The target is the Maltogenic Amylase C-terminal domain-containing protein from the Terrabacteria group, possibly a single domain of it.

Target sequence: MNRLVNIVDEYVSDKLNYLDFANLVKNVNSSLLNDIVNISQTSKIDQRMIAIMTIYLFNYSIFDLSNDSNIYISFIKDIIEDNIIIGFETYQITNDYLIGRLKTSDKDFIIILNPSKNEIDLTLPSDIANKTYYCFNCNDEIDLEVSVDMPEYSFYILKEI

Starting binder sequence: MEEEEKKIIKEALKKYEGVSEEEIDRVIDLVFEKGKSASVSRQELRAIQGDIEEEFGEMDEDLKEAIKEAVFIYKLLKLQEIRKKKKQ

Structure prediction before any mutation:
């Protein structure tokens, strides 16, 4: 029985809210992370990507990106591959969103997740707002203002320019 | 490259036990047919998903989710392809 797969299944099945999910996947060990490639086959595909990203962000230092047999992991690997990750800080985390900074030796990533079924209008921290970023999941530069409208189960993976 | 991408999607869709291999192949062909635009937004992907669903008519939940996952993986593959070209 693989505990990580079960935790992901509960979140994807709406049996576990996002904040509780995030708290449970903080500081997992490398033995449990080996099972990430077998994440549940539930019907909620958008939540699956968010779940994998959340697990990576809180466990970046032990997460094995070299195992890229899974398209979701391969996607993260391709984005991160050229960077040395030195930390992850959350500005805020609730059941409705996560705003975080994935710190590198150079330019940081800004990660914004809407892990809920509801569209949200999210006010941004002042040091993130009113700047231009490269958006990896948009394949374009975007100008963030003071807020961002996020569809359900959406995400931004942004890079400081 | 398209044939390799179709294989990746086909392997991912095998988990949908209620979907026949013929349906999986048709979903994949429709995704590549309707997704030819190089610059596919979330709105366009949702529209492509809806157009594919119309081709099938009545569907069970497995087929609906297979279509959704195929479209999602297609987007991830296109984003990876674009980034590889920029690195060259």

All structures and binding effects described here are computed predictions, and none has been measured.

## Design 1: R42M and L77A

The starting minibinder is the first parent. Its R42, in helix 3, rests against target P151, and its L77, in helix 4, against target I71. With R42M and L77A, computed binding goes down sharply. The variant cannot be placed reliably on the target. Losing a charge and shortening a hydrophobic side chain could each contribute.

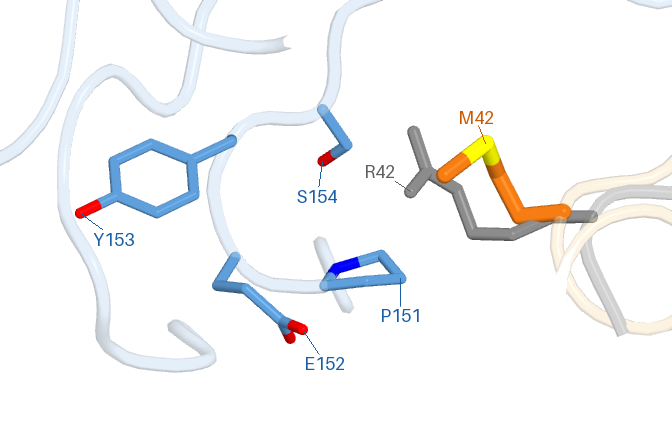
R42M near target P151, E152, Y153 and S154, with the variant laid onto the parent's pose, the old side chain gray, the new one orange and the target blue. These views use one predicted model apiece and draw its polar contacts as dashes; some don't hold up in repeat predictions, and the text doesn't count them.

## Design 2: K36F, Q80N and R83K

Binder K36 is a loop residue without a lasting target contact. In helix 4, Q80 hydrogen-bonds to target S74 and D78 and lies against F75, while R83 meets target F136. Together, K36F, Q80N and R83K are predicted to be very harmful. No dependable pose emerges. Asparagine is one carbon shorter than glutamine and may not reach the same partners.

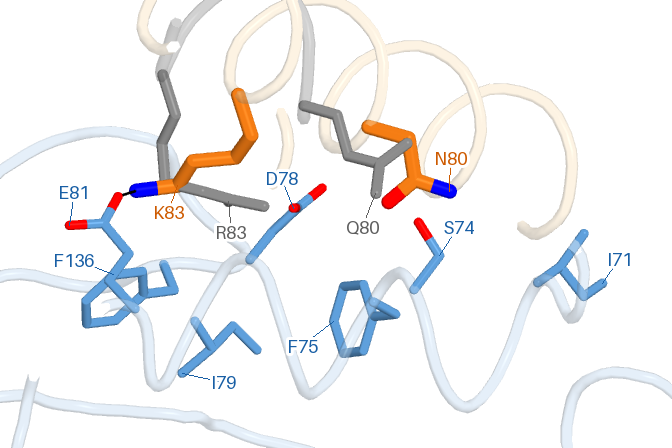
Q80N and R83K with target I71, S74, F75, D78, I79, E81 and F136.

## Design 3: E17K, Q43E and L76A

Neither E17, in a binder loop, nor Q43, in helix 3, holds a contact with the target. L76, in helix 4, sits against target I71, Y72 and F75. With E17K, Q43E and L76A, predicted binding is greatly improved, and this design becomes the parent.

K17 and E43 remain out of contact, while A76 keeps target I71 and F75. The pose shifts: binder F72 reaches target F75, and hydrogen bonds form between binder A38's backbone and target N139 and between binder E65 and target I45's backbone. Some contacts go, including binder R46's salt bridge to target E152. The smaller alanine may let the helix settle more favorably, though the two charge changes could also matter.

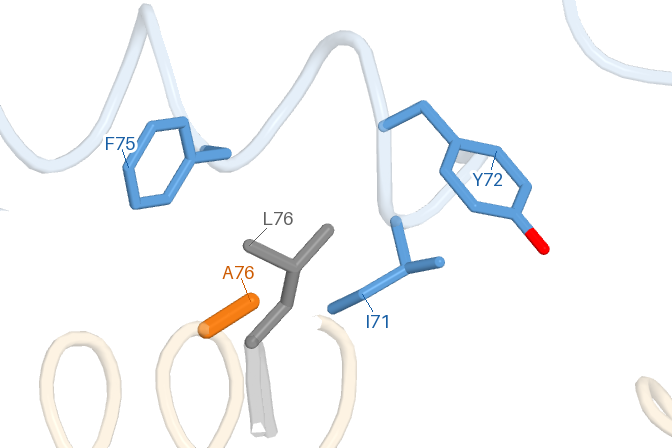
L76A with target I71, Y72 and F75.

## Design 4: D60N and A76I

D60N alters a binder loop residue that stays clear of the target, and A76I enlarges the residue facing target I71 and F75. The design is inferior by the score. I76 adds target Y72, but binder F72 loses target F75, and binder A38 loses its hydrogen bond to target N139. Extra bulk at 76 may gain a local contact at the expense of the fit elsewhere.

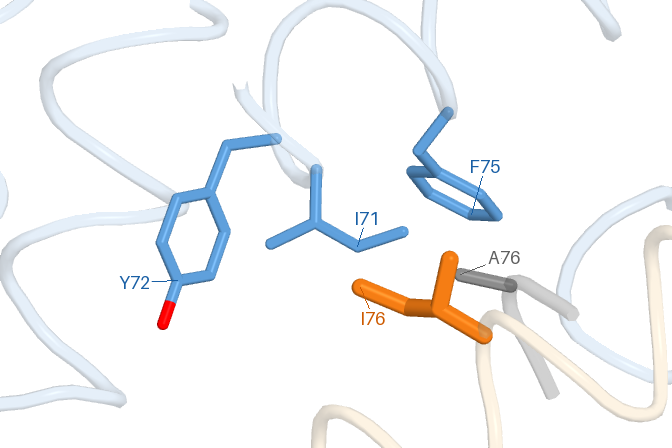
A76I with target I71, Y72 and F75.

## Design 5: F72Y and Q80L

Binder F72, in helix 4, nestles among target I45, M49, Y72 and F75, and binder Q80 now leans on target D78. Computed binding falls steeply with F72Y and Q80L, and the pose becomes uncertain. Both changes plausibly mismatch their surroundings: tyrosine brings a hydroxyl into a hydrophobic patch, and leucine puts a nonpolar group beside an acid.

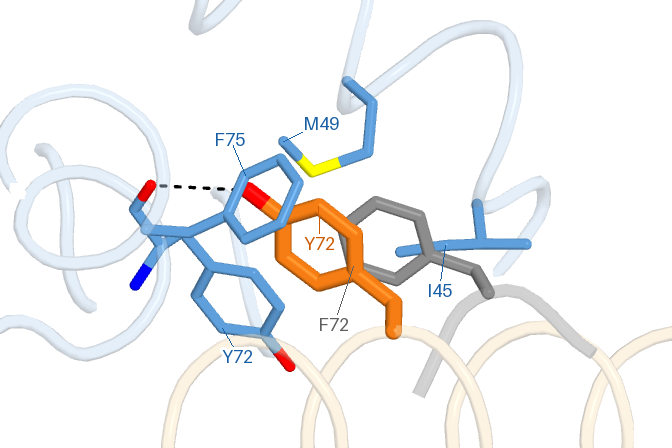
F72Y with target I45, M49, Y72 and F75.

## Design 6: E69A, Q80V and R83K

Binder E69, in helix 4, forms a salt bridge with target R48, hydrogen-bonds to Y72 and touches I45. Binder Q80 meets target D78, and R83 meets both D78 and E81. E69A, Q80V and R83K leave predicted binding much reduced.

The binder adopts another pose, with A69 out of contact, V80 against target S69 and I71, and K83 paired with target D68 but near the like-charged K77. Removing the glutamate's polar links may help unseat the original arrangement.

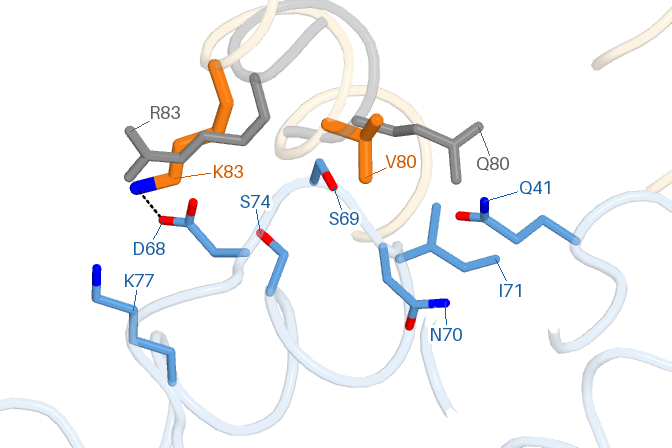
R83K and Q80V with target Q41, D68, S69, N70, I71, S74 and K77, the old binder laid onto the new pose.

## Design 7: K15M, Y16D and F72I

In a binder loop, K15 lies near the similarly positive target R48, and Y16 grazes target S43 and K44. Binder F72 fills the patch of target I45, M49, Y72 and F75. The combination K15M, Y16D and F72I is far inferior by the score, and its placement is unresolved. Any relief of charge repulsion may be outweighed by the loss of two aromatic rings.

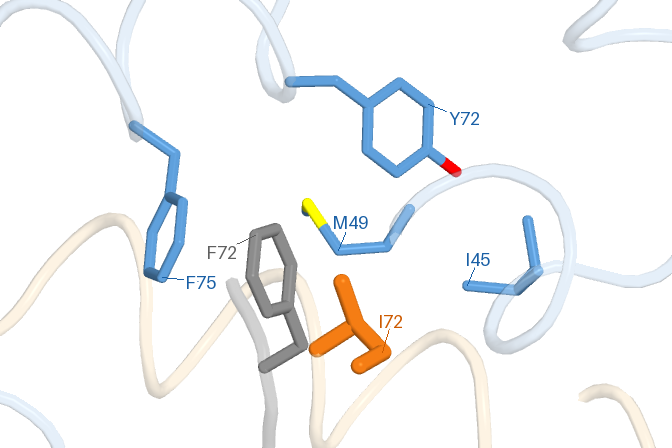
F72I with target I45, M49, Y72 and F75.

## Design 8: E69L and K78G

E69L replaces the binder's link to target R48, Y72 and I45, while K78G removes a helix 4 side chain that just reaches target N139. The pair is predicted to be strongly harmful. In the different pose that results, L69 only brushes target D46, and G78 has no stable partner. Leucine cannot form the salt bridge, and glycine may also weaken the helix.

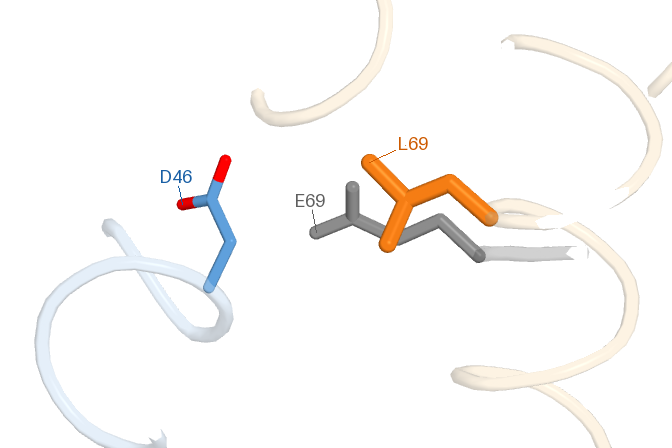
E69L with target D46, the old binder laid onto the new pose.

## Design 9: F72L, Q80R and R83K

Binder F72 contacts the target's hydrophobic patch, Q80 contacts target D78, and R83 contacts D78 and E81. With F72L, Q80R and R83K, computed binding goes down.

L72 retains target I45, M49, Y72 and F75, R80 hydrogen-bonds to target S74, and K83 keeps its neighbors and forms a salt bridge with target E81. However, binder E69 loses its salt bridge to target R48. That loss, or a leucine filling the patch less completely than a ring, could explain the decline.

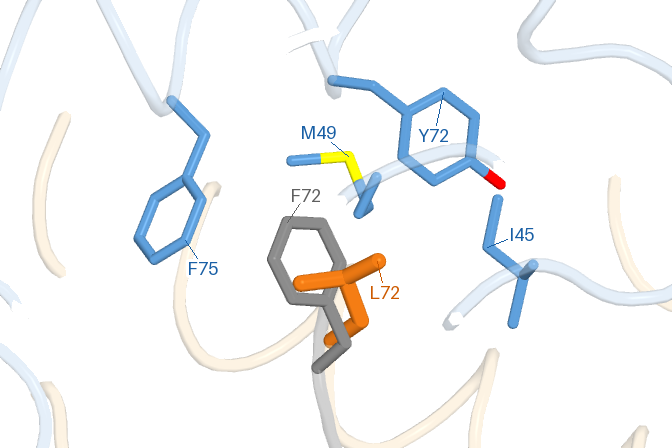
F72L with target I45, M49, Y72 and F75.

## Design 10: A12L and K87R

Binder A12, in helix 1, skims target Y72, and K87, at the end of helix 4, has no regular partner. A12L and K87R together are predicted to be helpful, and both join the changes from design 3 in the new parent.

L12 lightly touches target I71 and Y72, and R87 lightly touches target D78. Binder K15 gains contact with target Q41, while binder K68 loses its salt bridge to target D46. Leucine may cover the hydrophobic patch's edge, and arginine suits an acidic neighbor, but these faint contacts explain the gain only in part.

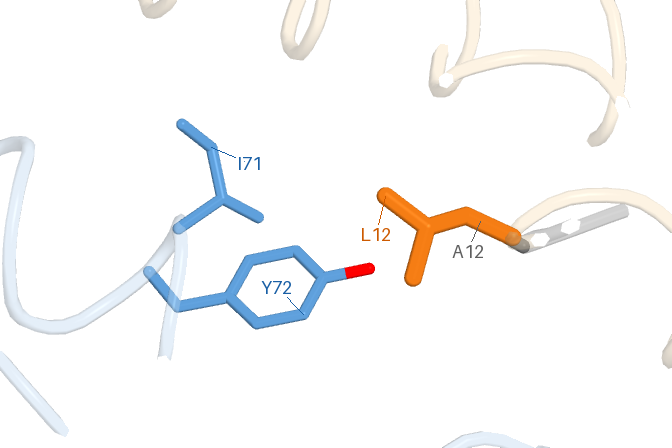
A12L with target I71 and Y72.

## Design 11: R42V and L79N

Binder R42 rests on target P151, and L79, in helix 4, sits among target F75, D78, I79 and F136. Predicted binding is heavily reduced by R42V and L79N. V42 still meets P151, whereas N79 trades the leucine's contacts for a hydrogen bond to target N139. Binder A76 also loses target F75. The hydrogen bond is probably poor compensation for the lost nonpolar packing.

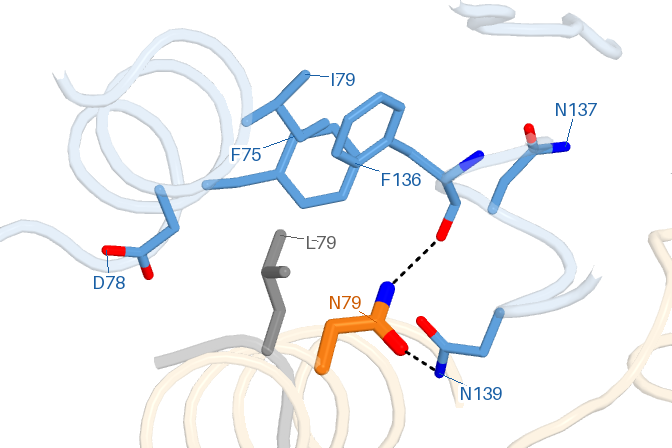
L79N with target F75, D78, I79, F136, N137 and N139.

## Design 12: L12A, I73T and K78R

Binder L12 grazes target I71 and Y72, I73 in helix 4 grazes Y72, and K78 is now out of contact. With L12A, I73T and K78R, the design is markedly inferior by the score.

A12 and R78 hold no target contact, and T73 just reaches target I71. Binder L77 loses target I71, and binder K75 loses its hydrogen bond to target N137's backbone. Trimming two hydrophobic side chains may loosen this edge of the interface or the binder's own packing.

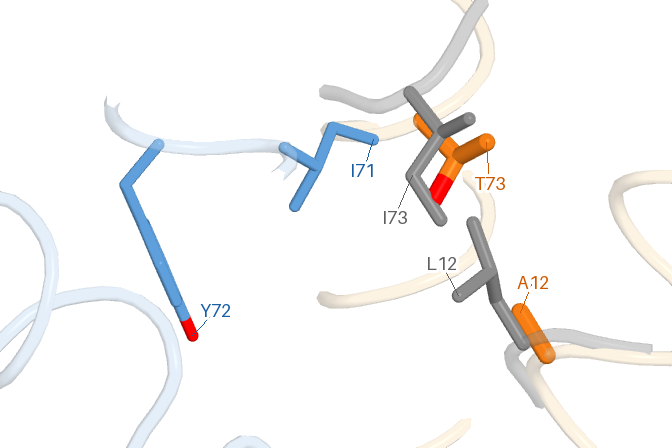
I73T and L12A with target I71 and Y72.

## Design 13: L12E and Q80N

Both binder residues make only light contact in the parent, L12 with target I71 and Y72, and Q80 with target I71, S74 and D78. L12E and Q80N bring a large drop in computed binding, with no trustworthy pose. A charge beside hydrophobic residues is probably costly, although Q80N, also present in design 2, may share the responsibility.

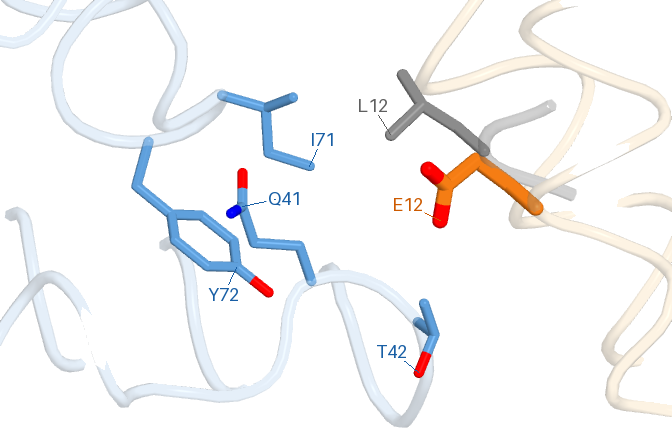
L12E with target Q41, T42, I71 and Y72.

## Design 14: L12S and A76I

L12S shrinks the binder residue bordering target I71 and Y72, and A76I enlarges the one against target I71 and F75. These changes are predicted to be very harmful.

S12 makes no lasting contact, and I76 has the same partners as alanine. Binder K68 regains its salt bridge to target D46, but binder K15, A38 and S39 lose hydrogen bonds to target Q41, N139 and C138, respectively. As in design 4, isoleucine may hinder the loops' fit.

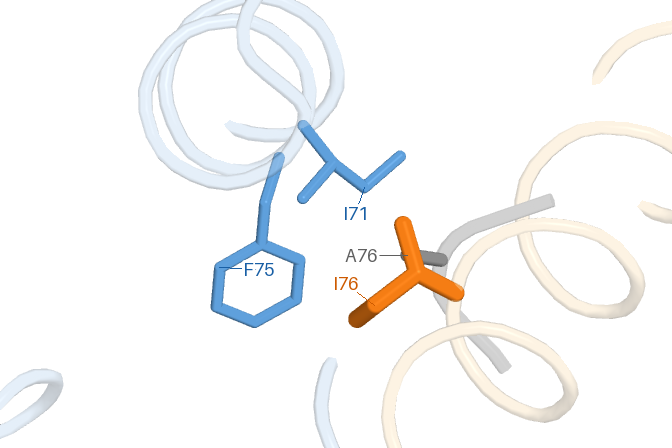
A76I with target I71 and F75.

## Design 15: R42A, E69K and L79F

Three binder contact points change: R42 at target P151, E69 at target I45, R48 and Y72, and L79 at target F75, D78, I79 and F136. With R42A, E69K and L79F, predicted binding is severely reduced, and the complex has no well-defined arrangement. Lysine would be expected to repel target R48, and phenylalanine may crowd the leucine's site.

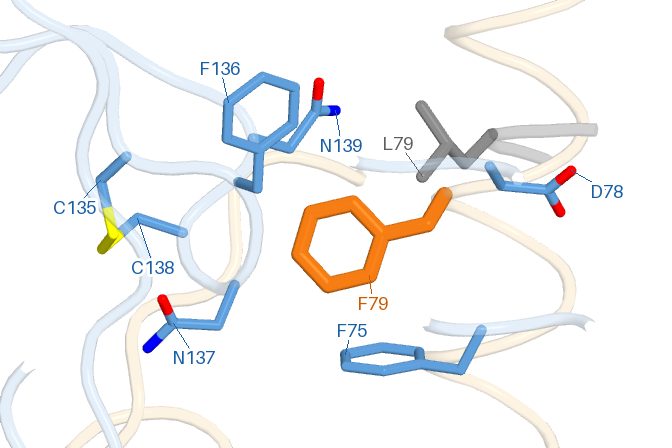
L79F with target F75, D78, C135, F136, N137, C138 and N139.

## Design 16: R42P, E69H and A76I

In the parent, R42 meets target P151, E69 links to target R48 and Y72 beside I45, and A76 faces target I71 and F75. Computed binding goes far down with R42P, E69H and A76I.

The pose shifts. P42 touches target P151 and Y156, H69 touches target T42 and I45 without the glutamate's polar links, and I76 only skims target F75. The missing salt bridge, a proline straining helix 3 and the bulk at 76 are all possible causes.

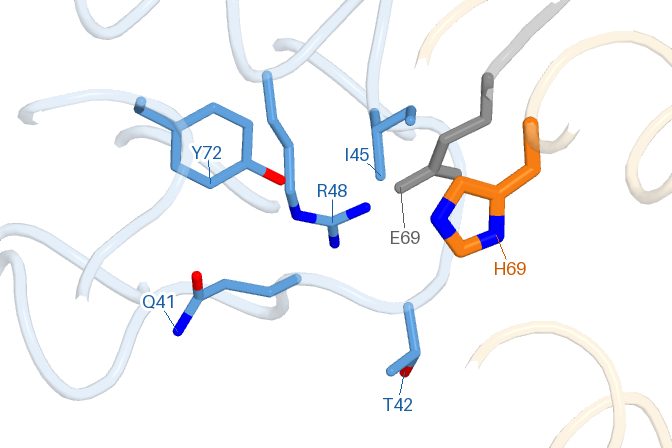
E69H with target Q41, T42, I45, R48 and Y72.

## Design 17: E5Q and Q80M

Binder E5, in helix 1, has no consistent target contact, and Q80 lightly touches target I71, S74 and D78. The design with E5Q and Q80M is much inferior by the score and cannot be positioned with confidence. The parent's sparse contacts here do not explain so large an effect, though glutamine's amide may suit the partly polar site better than methionine.

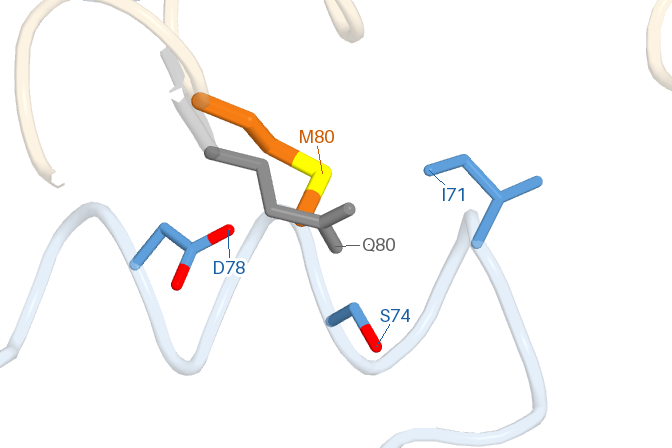
Q80M with target I71, S74 and D78, the variant laid onto the parent's pose.

## Design 18: L12I and A76M

Binder L12 borders target I71 and Y72, and A76 lies against target I71 and F75. With L12I and A76M, predicted binding is reduced. The binder takes a different pose, where I12 meets target D46 and M76 reaches target M49, I71, Y72 and F75. Again, a larger residue at 76 may gather contacts while displacing the binder from a better fit.

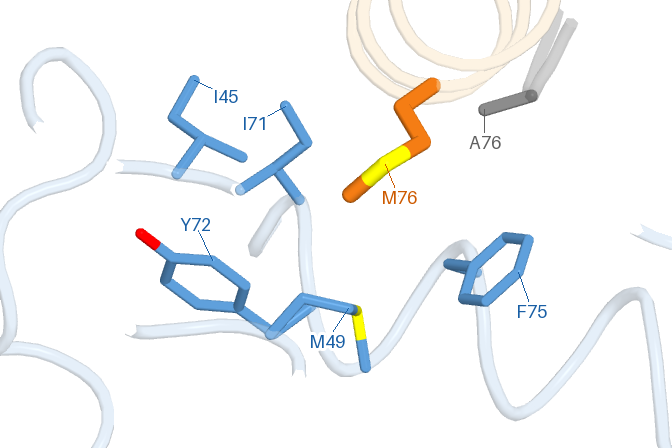
A76M with target I45, M49, I71, Y72 and F75.

## What the predictions favor

Design 10 is the best overall, carrying A12L, E17K, Q43E, L76A and K87R. Its predicted binding is greatly improved over the start, and its interface is modelled with confidence.

Final binder sequence: MEEEEKKIIKELLKKYKGVSEEEIDRVIDLVFEKGKSASVSREELRAIQGDIEEEFGEMDEDLKEAIKEAVFIYKALKLQEIRKKKRQ

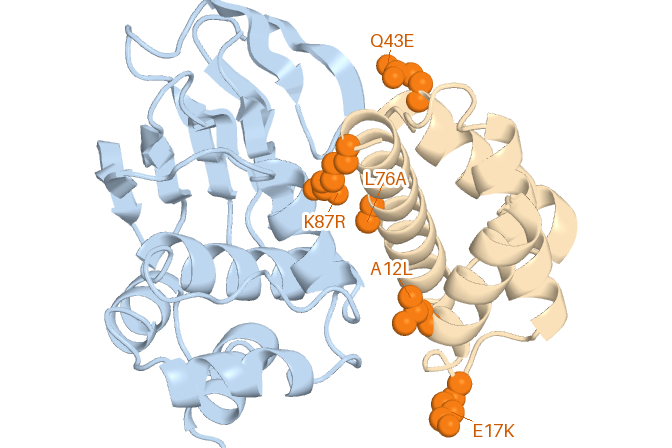
The whole final complex, with the target pale blue, the binder pale orange and the side chains that differ from the start as orange spheres.

Every design combines changes, so preferences at single positions are inferences. The predictions favor a binder whose helix 4 lies along the target's hydrophobic surface, with phenylalanine at 72 against target I45, M49, Y72 and F75, and leucine at 79 against target F75, I79 and F136. Between them, a small alanine at 76 fares better than leucine, isoleucine or methionine. Hydrophobic residues at binder 12, 73 and 77 line the edge near target I71 and Y72, with leucine preferred at 12.

Around this core, the predictions favor glutamate at binder 69 for target R48 and Y72, glutamine at 80 near target S74 and D78, arginine at 83 for target D78 and E81, and arginine at 42 against target P151. The favored pose also lets binder K15 hydrogen-bond to target Q41, and binder K75, S39 and A38 to target N137, C138 and N139, respectively.

Changes to avoid, on these predictions, are extra bulk at binder 76, loss of the acid at 69, replacement of the phenylalanine at 72 or the glutamine at 80, and polar residues at 12 or 79.